Mutating a nanobody against RipA

The target was RipA, an HTH-type transcriptional regulator from Actinomycetes.

Target sequence: MRGRGYFGRERRGHDQHRAEEAEDRPTVVRSFQARGALLRALCAILQADPGDRRTLAELGRHVGASGRTLSRLFRSDLGMTFPQWRTQLRLHHALILLTGRTPVTAVAHRCGWSSTSAFIEVFRRTFGHTPGSHPAG

Starting nanobody, numbered sequentially along the chain: QVQLVETGGGLVQAGGSLRLSCATSGFTLNIILSGWYRQAPGKERELVASISLYGNIKYADSVKGRFTISRDNAKNTISLEMNSLKPDDTAVYYCNIKELFNIGVDNWGQGTQVTVSS

Computed backbone of the complex, before any changes:
Amino acid sequence: MRGRGYFGRERRGHDQHRAEEAEDRPTVVRSFQARGALLRALCAILQADPGDRRTLAELGRHVGASGRTLSRLFRSDLGMTFPQWRTQLRLHHALILLTGRTPVTAVAHRCGWSSTSAFIEVFRRTFGHTPGSHPAG
Amino acid sequence: QVQLVETGGGLVQAGGSLRLSCATSGFTLNIILSGWYRQAPGKERELVASISLYGNIKYADSVKGRFTISRDNAKNTISLEMNSLKPDDTAVYYCNIKELFNIGVDNWGQGTQVTVSS
């Protein structure tokens, strides 16, 4: 069985990966620019609220990508996992709060840690000193 | 604004070596990914090597085994050691960094020319 009007359909029709179809151009060119837009949108959400506890899949629904896609983008484009990146973002936000003299327990909570001791340990490993000994600005 | 200054380019014979260096002025704690890109005339800029904050390294297939990227956080420099150079490595080499808070903002140096003669 075969032919145009009947089965014999060459693979997935010409529109898929034919490179020149209207929407397919963004697919081919979507390498770094489209990926950059997805990462920027996700990062803006978390910069506005570093304590946001949504999963990567939940955040992905806001920016129009699956959690699996975003996980690959973090590894391929940033060289780290989403949890690693989120931890860095939260720690840097903590630096800002500590400069403003926010108490260490409140800093941990605002930055998304449920355990102040866990926050202190991660902070110390990253910056080489405890949050309590961080110079006020 | 982060500034990036590349040095170490030049003319070298095929099979030779060069070491590129990139000086960064800015906060090293904010830099999450550092890399070297290259662009030959008429071609798109392509990734050569990158190194993340956590030490994950990526190389273009065409340079694996010949090039080595490294980062010195104390000196705020990113280096690319290039060995066994080929004429196809001829390009302008650019340093690039990505910052934690400005992921979509590209930070490029002015570039350094590498020319490999046969």

All structures and binding outcomes here were computed, and none was measured.

The first mutant of the binder was L33I/F101V. In CDR1, L33 lay against target L78; in CDR3, F101 touched target Q47, L89 and H92 and hydrogen-bonded to Q47 through its backbone. Scored against the target, the mutant showed a predicted loss in affinity. The pose shifted, and although I33 still met L78, V101 kept only its packing on Q47. Valine's short reach may have contributed, but the two mutations could not be separated.

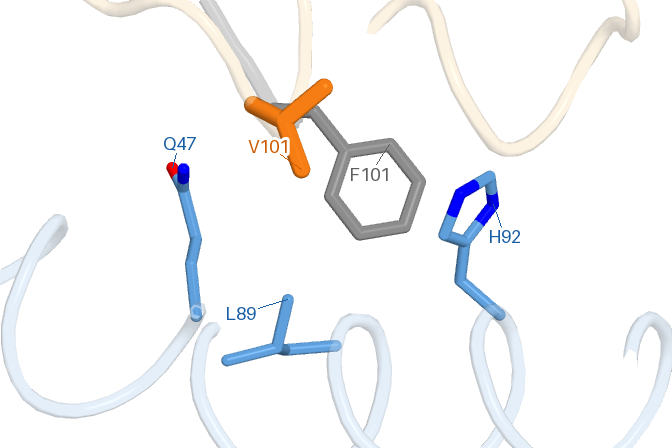
F101V beside target Q47, L89 and H92, with the old side chain gray, the new one orange and target residues blue. In every panel, a dashed line is a polar contact in that particular model; some don't hold up in repeat predictions, and the text doesn't count them.

L33S/Y54Q replaced the leucine on target L78 and a CDR2 tyrosine that covered target M80, Q84 and Q88, hydrogen-bonding to Q88 and the Q84 backbone. Checked in silico, it looked like a major downgrade. No reliable complex emerged. Both replacements were smaller and more polar, so the loss of hydrophobic surface was a plausible cause.

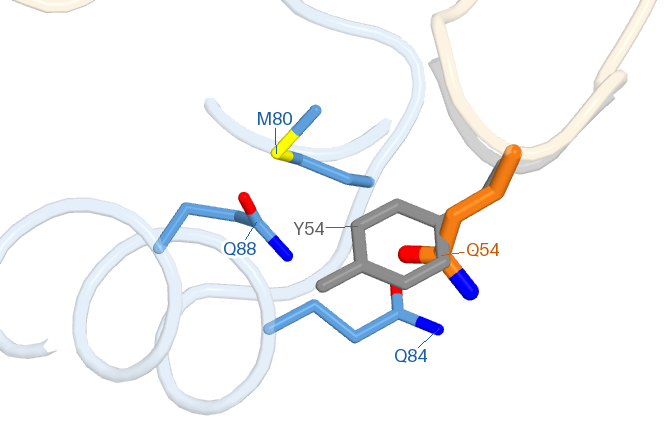
Y54Q laid onto the earlier pose, with target M80, Q84 and Q88.

In N56Q/L100I, CDR2 residue N56 had hydrogen-bonded to the backbone of target G79, and CDR3 residue L100 had nestled against target W85, Q88, L89 and H92. Introduced into the incumbent, the best design so far, the pair produced essentially no net change in predicted binding. In a shifted pose, Q56 touched G79 without the bond, while I100 kept all four partners, suggesting that this site tolerated leucine's isomer. The starting design stayed.

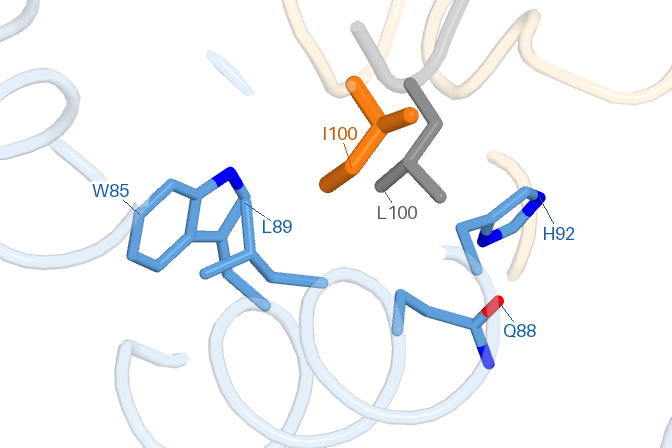
L100I among target W85, Q88, L89 and H92.

S52Y/Y54R altered two CDR2 residues: S52, which sat on target G79 and hydrogen-bonded to its backbone, and Y54, on target M80, Q84 and Q88. The modelled grip loosened sharply, leaving no dependable pose. A tyrosine may not have fitted where serine approached the backbone so closely, and arginine put a charge beside a methionine.

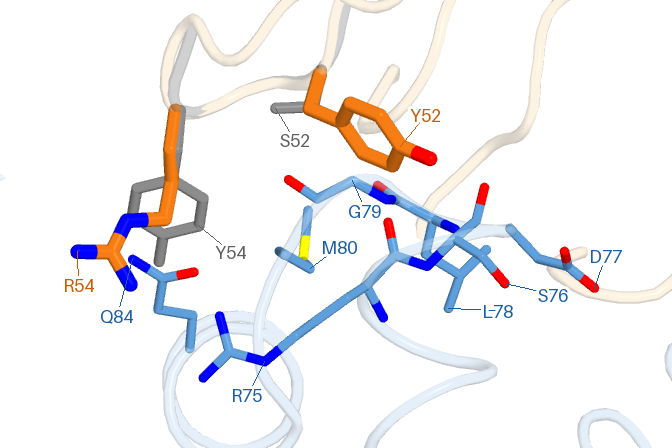
S52Y/Y54R laid onto the earlier pose, with target R75 through M80 and Q84.

L33I/L100I exchanged the leucines on target L78 and on the target's W85 patch for isoleucines. The prediction was a regression from the incumbent. Both kept their partners, but the pose moved and binder I32 lost L78, while F101 picked up target I96. Since L100I had appeared in a neutral mutant, suspicion fell on L33I, whose branch near the backbone may have disturbed CDR1.

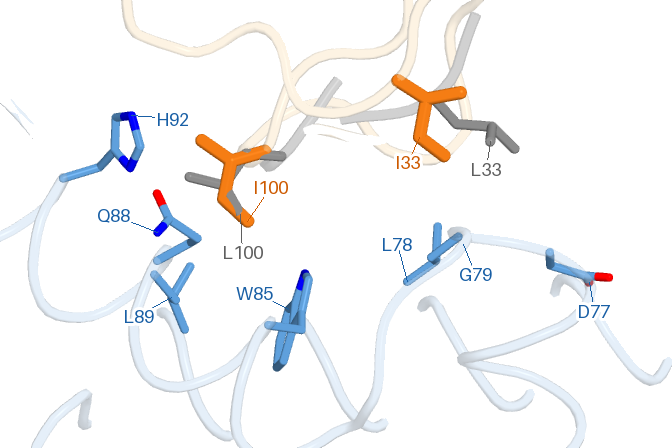
L33I/L100I with target D77, L78, G79, W85, Q88, L89 and H92.

L33R/L53V changed the leucine on target L78 and a CDR2 leucine resting on target Q88. Scored against the target, it showed a large predicted loss in affinity. V53 still reached Q88, but R33 only grazed L78 and G79, and in the shifted pose binder S52 and N56 both lost their bonds to G79. A charged side chain at a hydrophobic contact may have displaced CDR2.

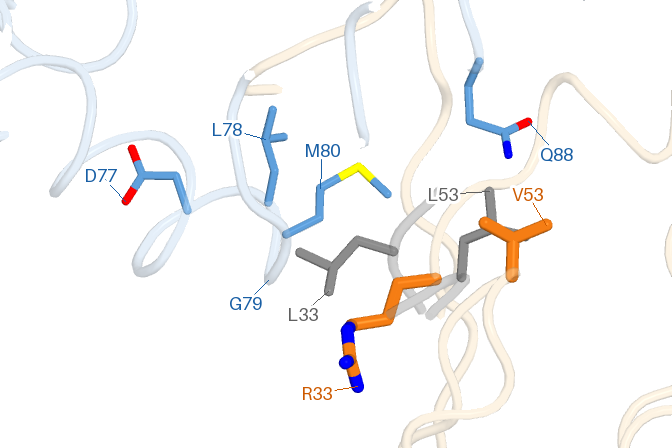
L33R/L53V with target D77 through M80 and Q88.

L53R/F101L replaced the leucine on target Q88 and the phenylalanine on target Q47, L89 and H92. In silico, it looked like a wash and was not kept. R53 moved to target M80, and L101 retained packing on Q47 and H92. Binder Y54 lost some contacts, whereas L100 gained a backbone bond to target W85, and I103 and V105 reached target F74 and R40, respectively. Gains and losses seemingly cancelled.

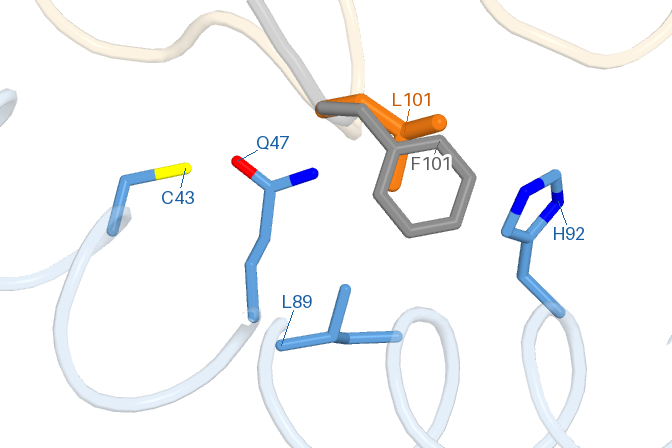
F101L with target C43, Q47, L89 and H92.

N56P/F101M substituted the asparagine bonded to target G79 and, again, the ring on target Q47, L89 and H92. Introduced into the incumbent, it produced a loss in predicted binding. P56 made no steady contact and M101 touched only Q47. As the pose shifted, binder I32 and L33 slid off target L78 and S52 lost its G79 bond. Proline cannot donate a hydrogen bond and may have unsettled the loop.

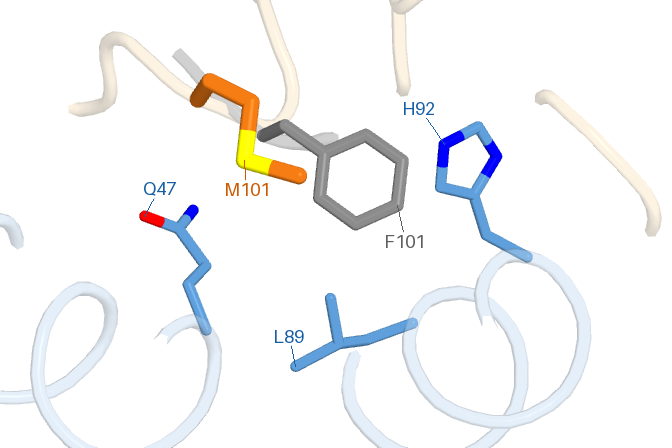
F101M with target Q47, L89 and H92.

L33A/Y54M trimmed the leucine on target L78 and replaced the tyrosine on target M80, Q84 and Q88. The predicted grip loosened greatly, and no convincing complex formed. Both new residues were nonpolar, so hydrophobicity alone was evidently insufficient; size and shape probably mattered too.

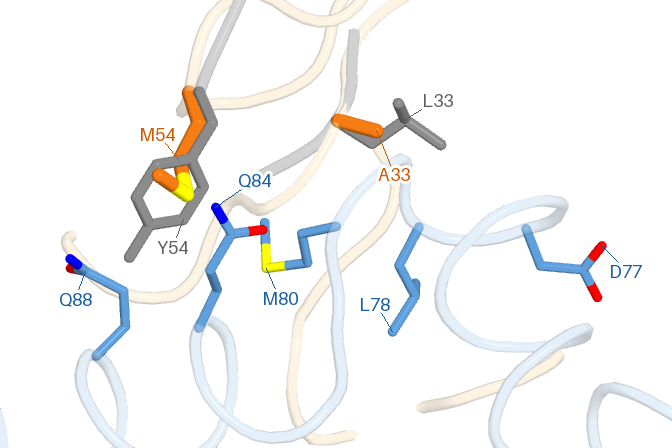
L33A/Y54M laid onto the earlier pose, with target D77, L78, M80, Q84 and Q88.

In L29F/G104S, CDR1 residue L29 had touched target F127 and made a backbone hydrogen bond to target H92, while G104 in CDR3 had just brushed target R40. The prediction was an improvement on the incumbent, and both mutations were carried forward. The pose shifted: F29 lay against H92, S104 had no steady partner, and binder I103 gained R40. An aromatic ring can pack well against histidine, but the contacts did not clearly explain the gain.

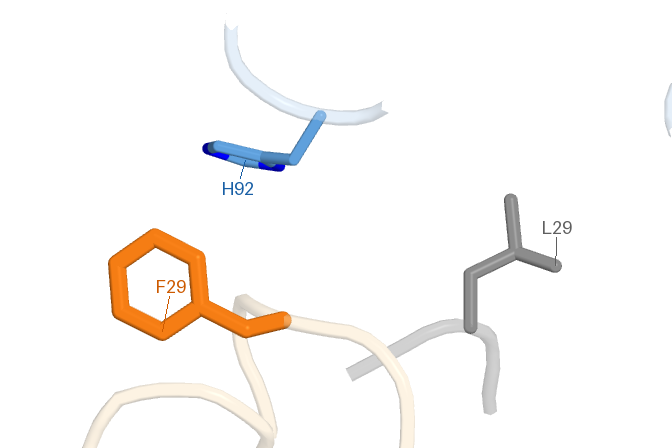
L29F with target H92, the old binder laid onto the new pose.

L33R/S104G changed the leucine on target L78 and returned the contact-free S104 to glycine. Scored against the target, it showed a predicted loss in affinity. R33 touched target D77 and L78 and bonded to the S76 and D77 backbones, and G104 bonded to target R40. However, the pose moved and binder L100 lost its packing on target W85. The new polar bonds perhaps failed to repay the disturbed packing.

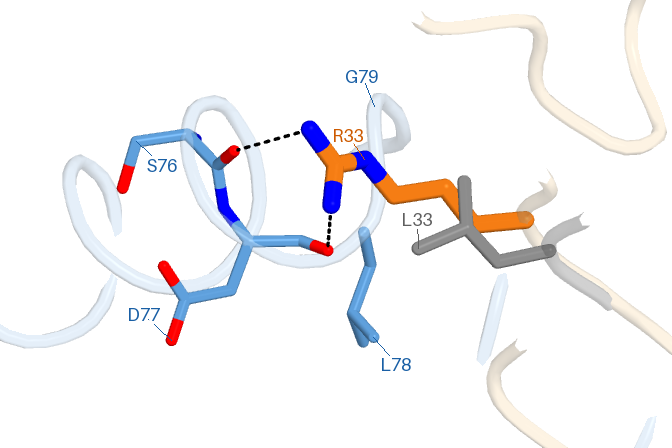
L33R with target S76, D77, L78 and G79.

L53Y/K58R enlarged two CDR2 residues, L53 on target Q88 and K58, which had scarcely reached target S76. Checked in silico, it looked like a severe downgrade. Y53 stayed on Q88 and R58 gained a bond to the S76 backbone, in a shifted pose. These contacts did not account for the drop.

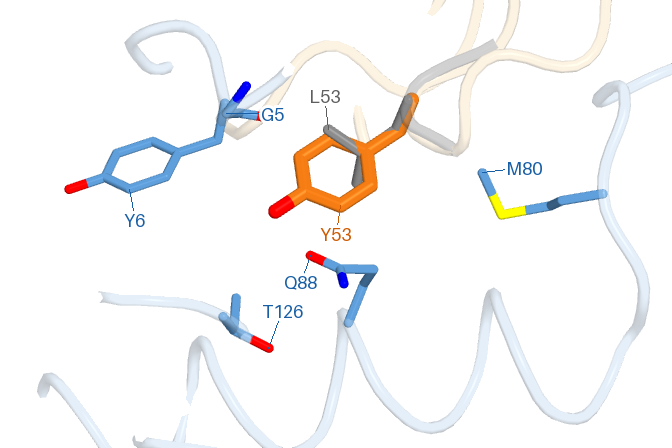
L53Y with target G5, Y6, M80, Q88 and T126, the old binder laid onto the new pose.

I32F/N56K replaced a CDR1 isoleucine that had started against target L78 and M80, and the asparagine bonded to target G79. Introduced into the incumbent, it produced a steep loss in predicted binding, with no trustworthy pose. Both larger side chains pointed at the same short stretch of target, so crowding was a possible cause.

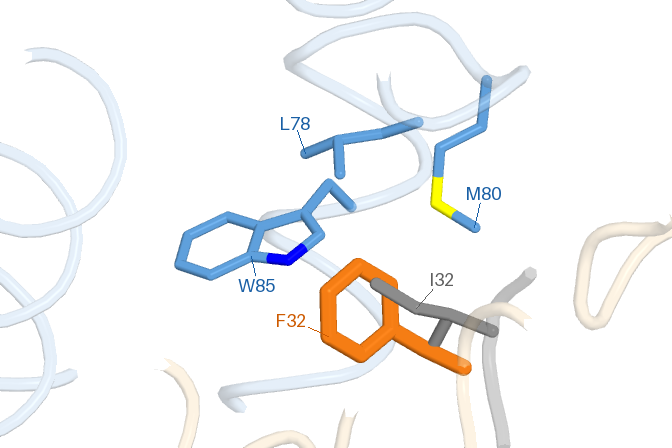
I32F with target L78, M80 and W85.

F101I/I103P lay wholly in CDR3, where F101 touched target Q47, L89 and H92, and I103 touched target L39, R40 and L78. The modelled grip tightened, and this mutant became the incumbent. In the new pose, I101 touched only Q47, while P103 settled against target C43, L78 and W85. Proline may have stiffened the loop while fitting this hydrophobic patch, though neither mutation was tested alone. Losing H92 contact at position 101 was evidently tolerable.

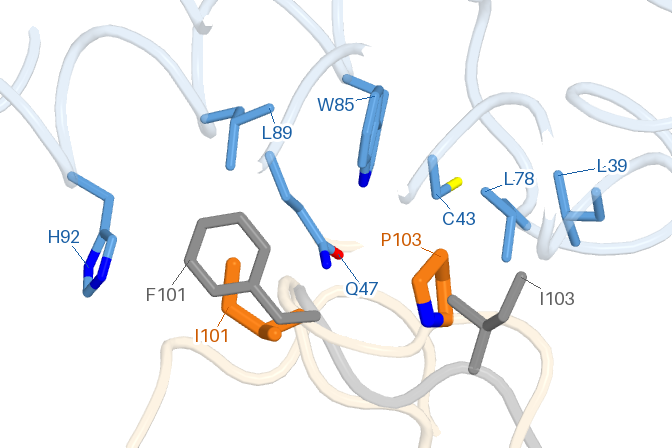
F101I/I103P with target L39, C43, Q47, L78, W85, L89 and H92.

Y54H/L100F changed the tyrosine on target M80, Q84 and Q88, and the leucine that now bonded through its backbone to target W85 while packing on W85, Q88, L89 and H92. The prediction was a large regression from the incumbent, without a credible pose. Phenylalanine may have overfilled a site that had accepted leucine and isoleucine, although histidine at 54 could equally have been responsible.

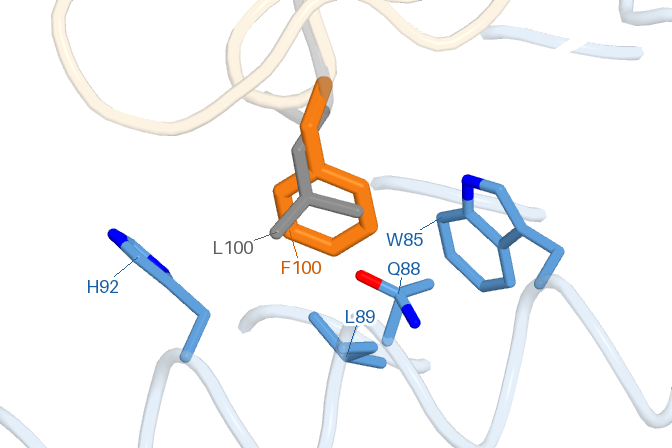
L100F among target W85, Q88, L89 and H92.

F29L/Y54R reverted the phenylalanine on target H92 and again replaced the tyrosine on target M80, Q84 and Q88. Scored against the target, it showed a heavy predicted loss in affinity. L29 returned to target F127, R54 touched only Q84, and the shifted binder lost the bonds from S52 and N56 to target G79. Arginine at 54 had now appeared in two steep losses, suggesting a poor match for the surface around M80.

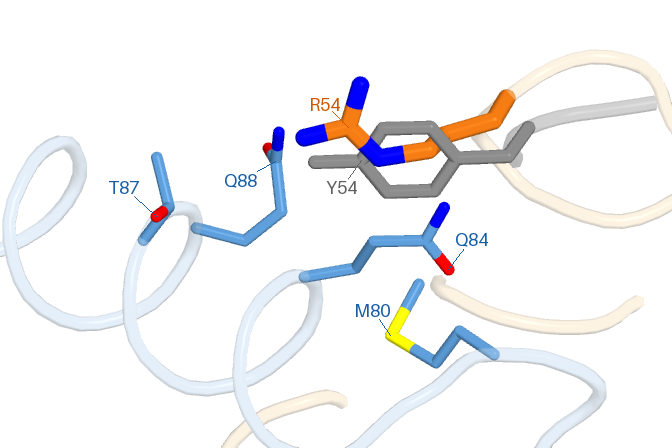
Y54R with target M80, Q84, T87 and Q88.

Y54P/I101L removed the same tyrosine, with its bonds to target Q84 and Q88, and changed the isoleucine on target Q47. In silico, it looked like an upgrade, and both mutations were kept. P54 lay on target M80 and Q84, and L101 reached Q47 and H92. With the pose shifted, binder F29 gained target Q88, L91 and T126. The tyrosine's hydrogen bonds were thus dispensable here. Unlike the earlier replacements, proline may have fixed the CDR2 turn while leaving room for F29, although L101 could share the credit.

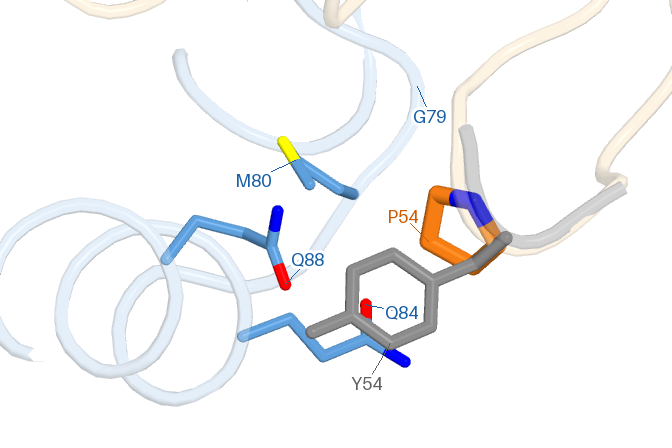
Y54P with target G79, M80, Q84 and Q88.

S52A/L101V removed the hydroxyl from the serine bonded to target G79 and shortened the leucine on target Q47 and H92. Introduced into the incumbent, it produced a large loss in predicted binding. A52 touched G79 without bonding, V101 kept only Q47, and binder K58 lost a bond to the target S76 backbone. Because isoleucine at 101 had been accepted without H92 contact, the missing hydroxyl was the likelier cause, though valine had also appeared in an earlier loss.

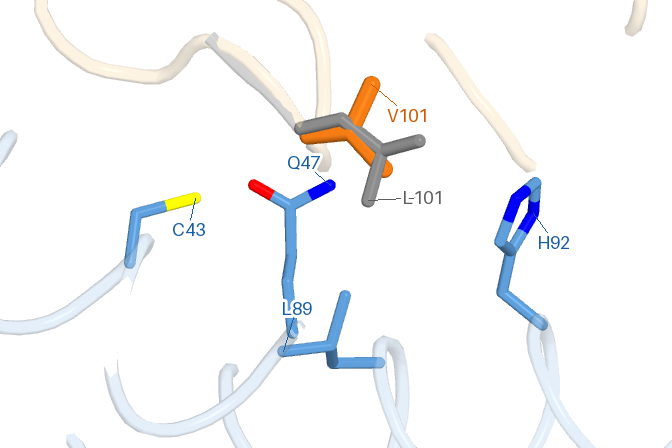
L101V with target C43, Q47, L89 and H92.

The best design overall was therefore L29F/Y54P/F101L/I103P/G104S, predicted to bind far better than the starting nanobody, with a confidently modelled interface.

Final sequence: QVQLVETGGGLVQAGGSLRLSCATSGFTFNIILSGWYRQAPGKERELVASISLPGNIKYADSVKGRFTISRDNAKNTISLEMNSLKPDDTAVYYCNIKELLNPSVDNWGQGTQVTVSS

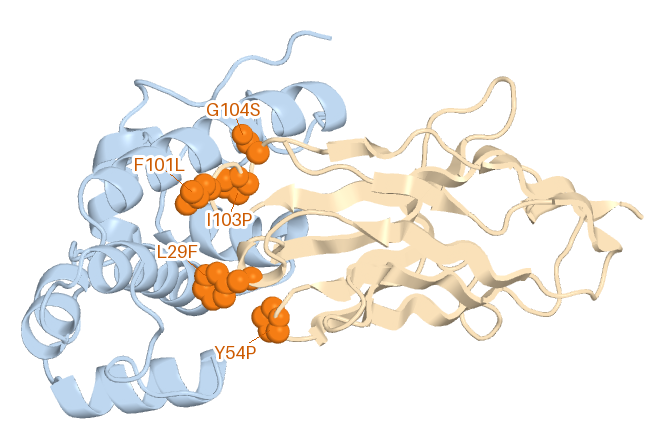
The final complex, with the target pale blue, the binder pale orange and the side chains that differ from the start as orange spheres.

Against RipA, the predictions favored hydrophobic side chains of well-matched size. Binder L100 filled the site formed by target W85, Q88, L89 and H92, with L101 beside it on Q47 and H92. Binder F29 spread its ring across target Q88, L91, H92, T126 and F127, while I32, L33 and P103 converged on target L78. Compact, rigid prolines suited position 103, by target C43, and position 54, by target M80 and Q84. The favored polar contacts mainly involved the target backbone: S52 and N56 to G79, K58 to S76, and the L100 main chain to W85.

The predictions disfavored every mutant that replaced L33 or S52, those with added bulk at 32 or 100, those with valine or methionine at 101, and those with glutamine, arginine, methionine or histidine at 54. Since mutations always came in pairs, these preferences remained inferences. Extra hydrogen bonds alone did not ensure a predicted gain; the favored designs kept the hydrophobic packing around L78 and W85 while holding CDR2 against G79.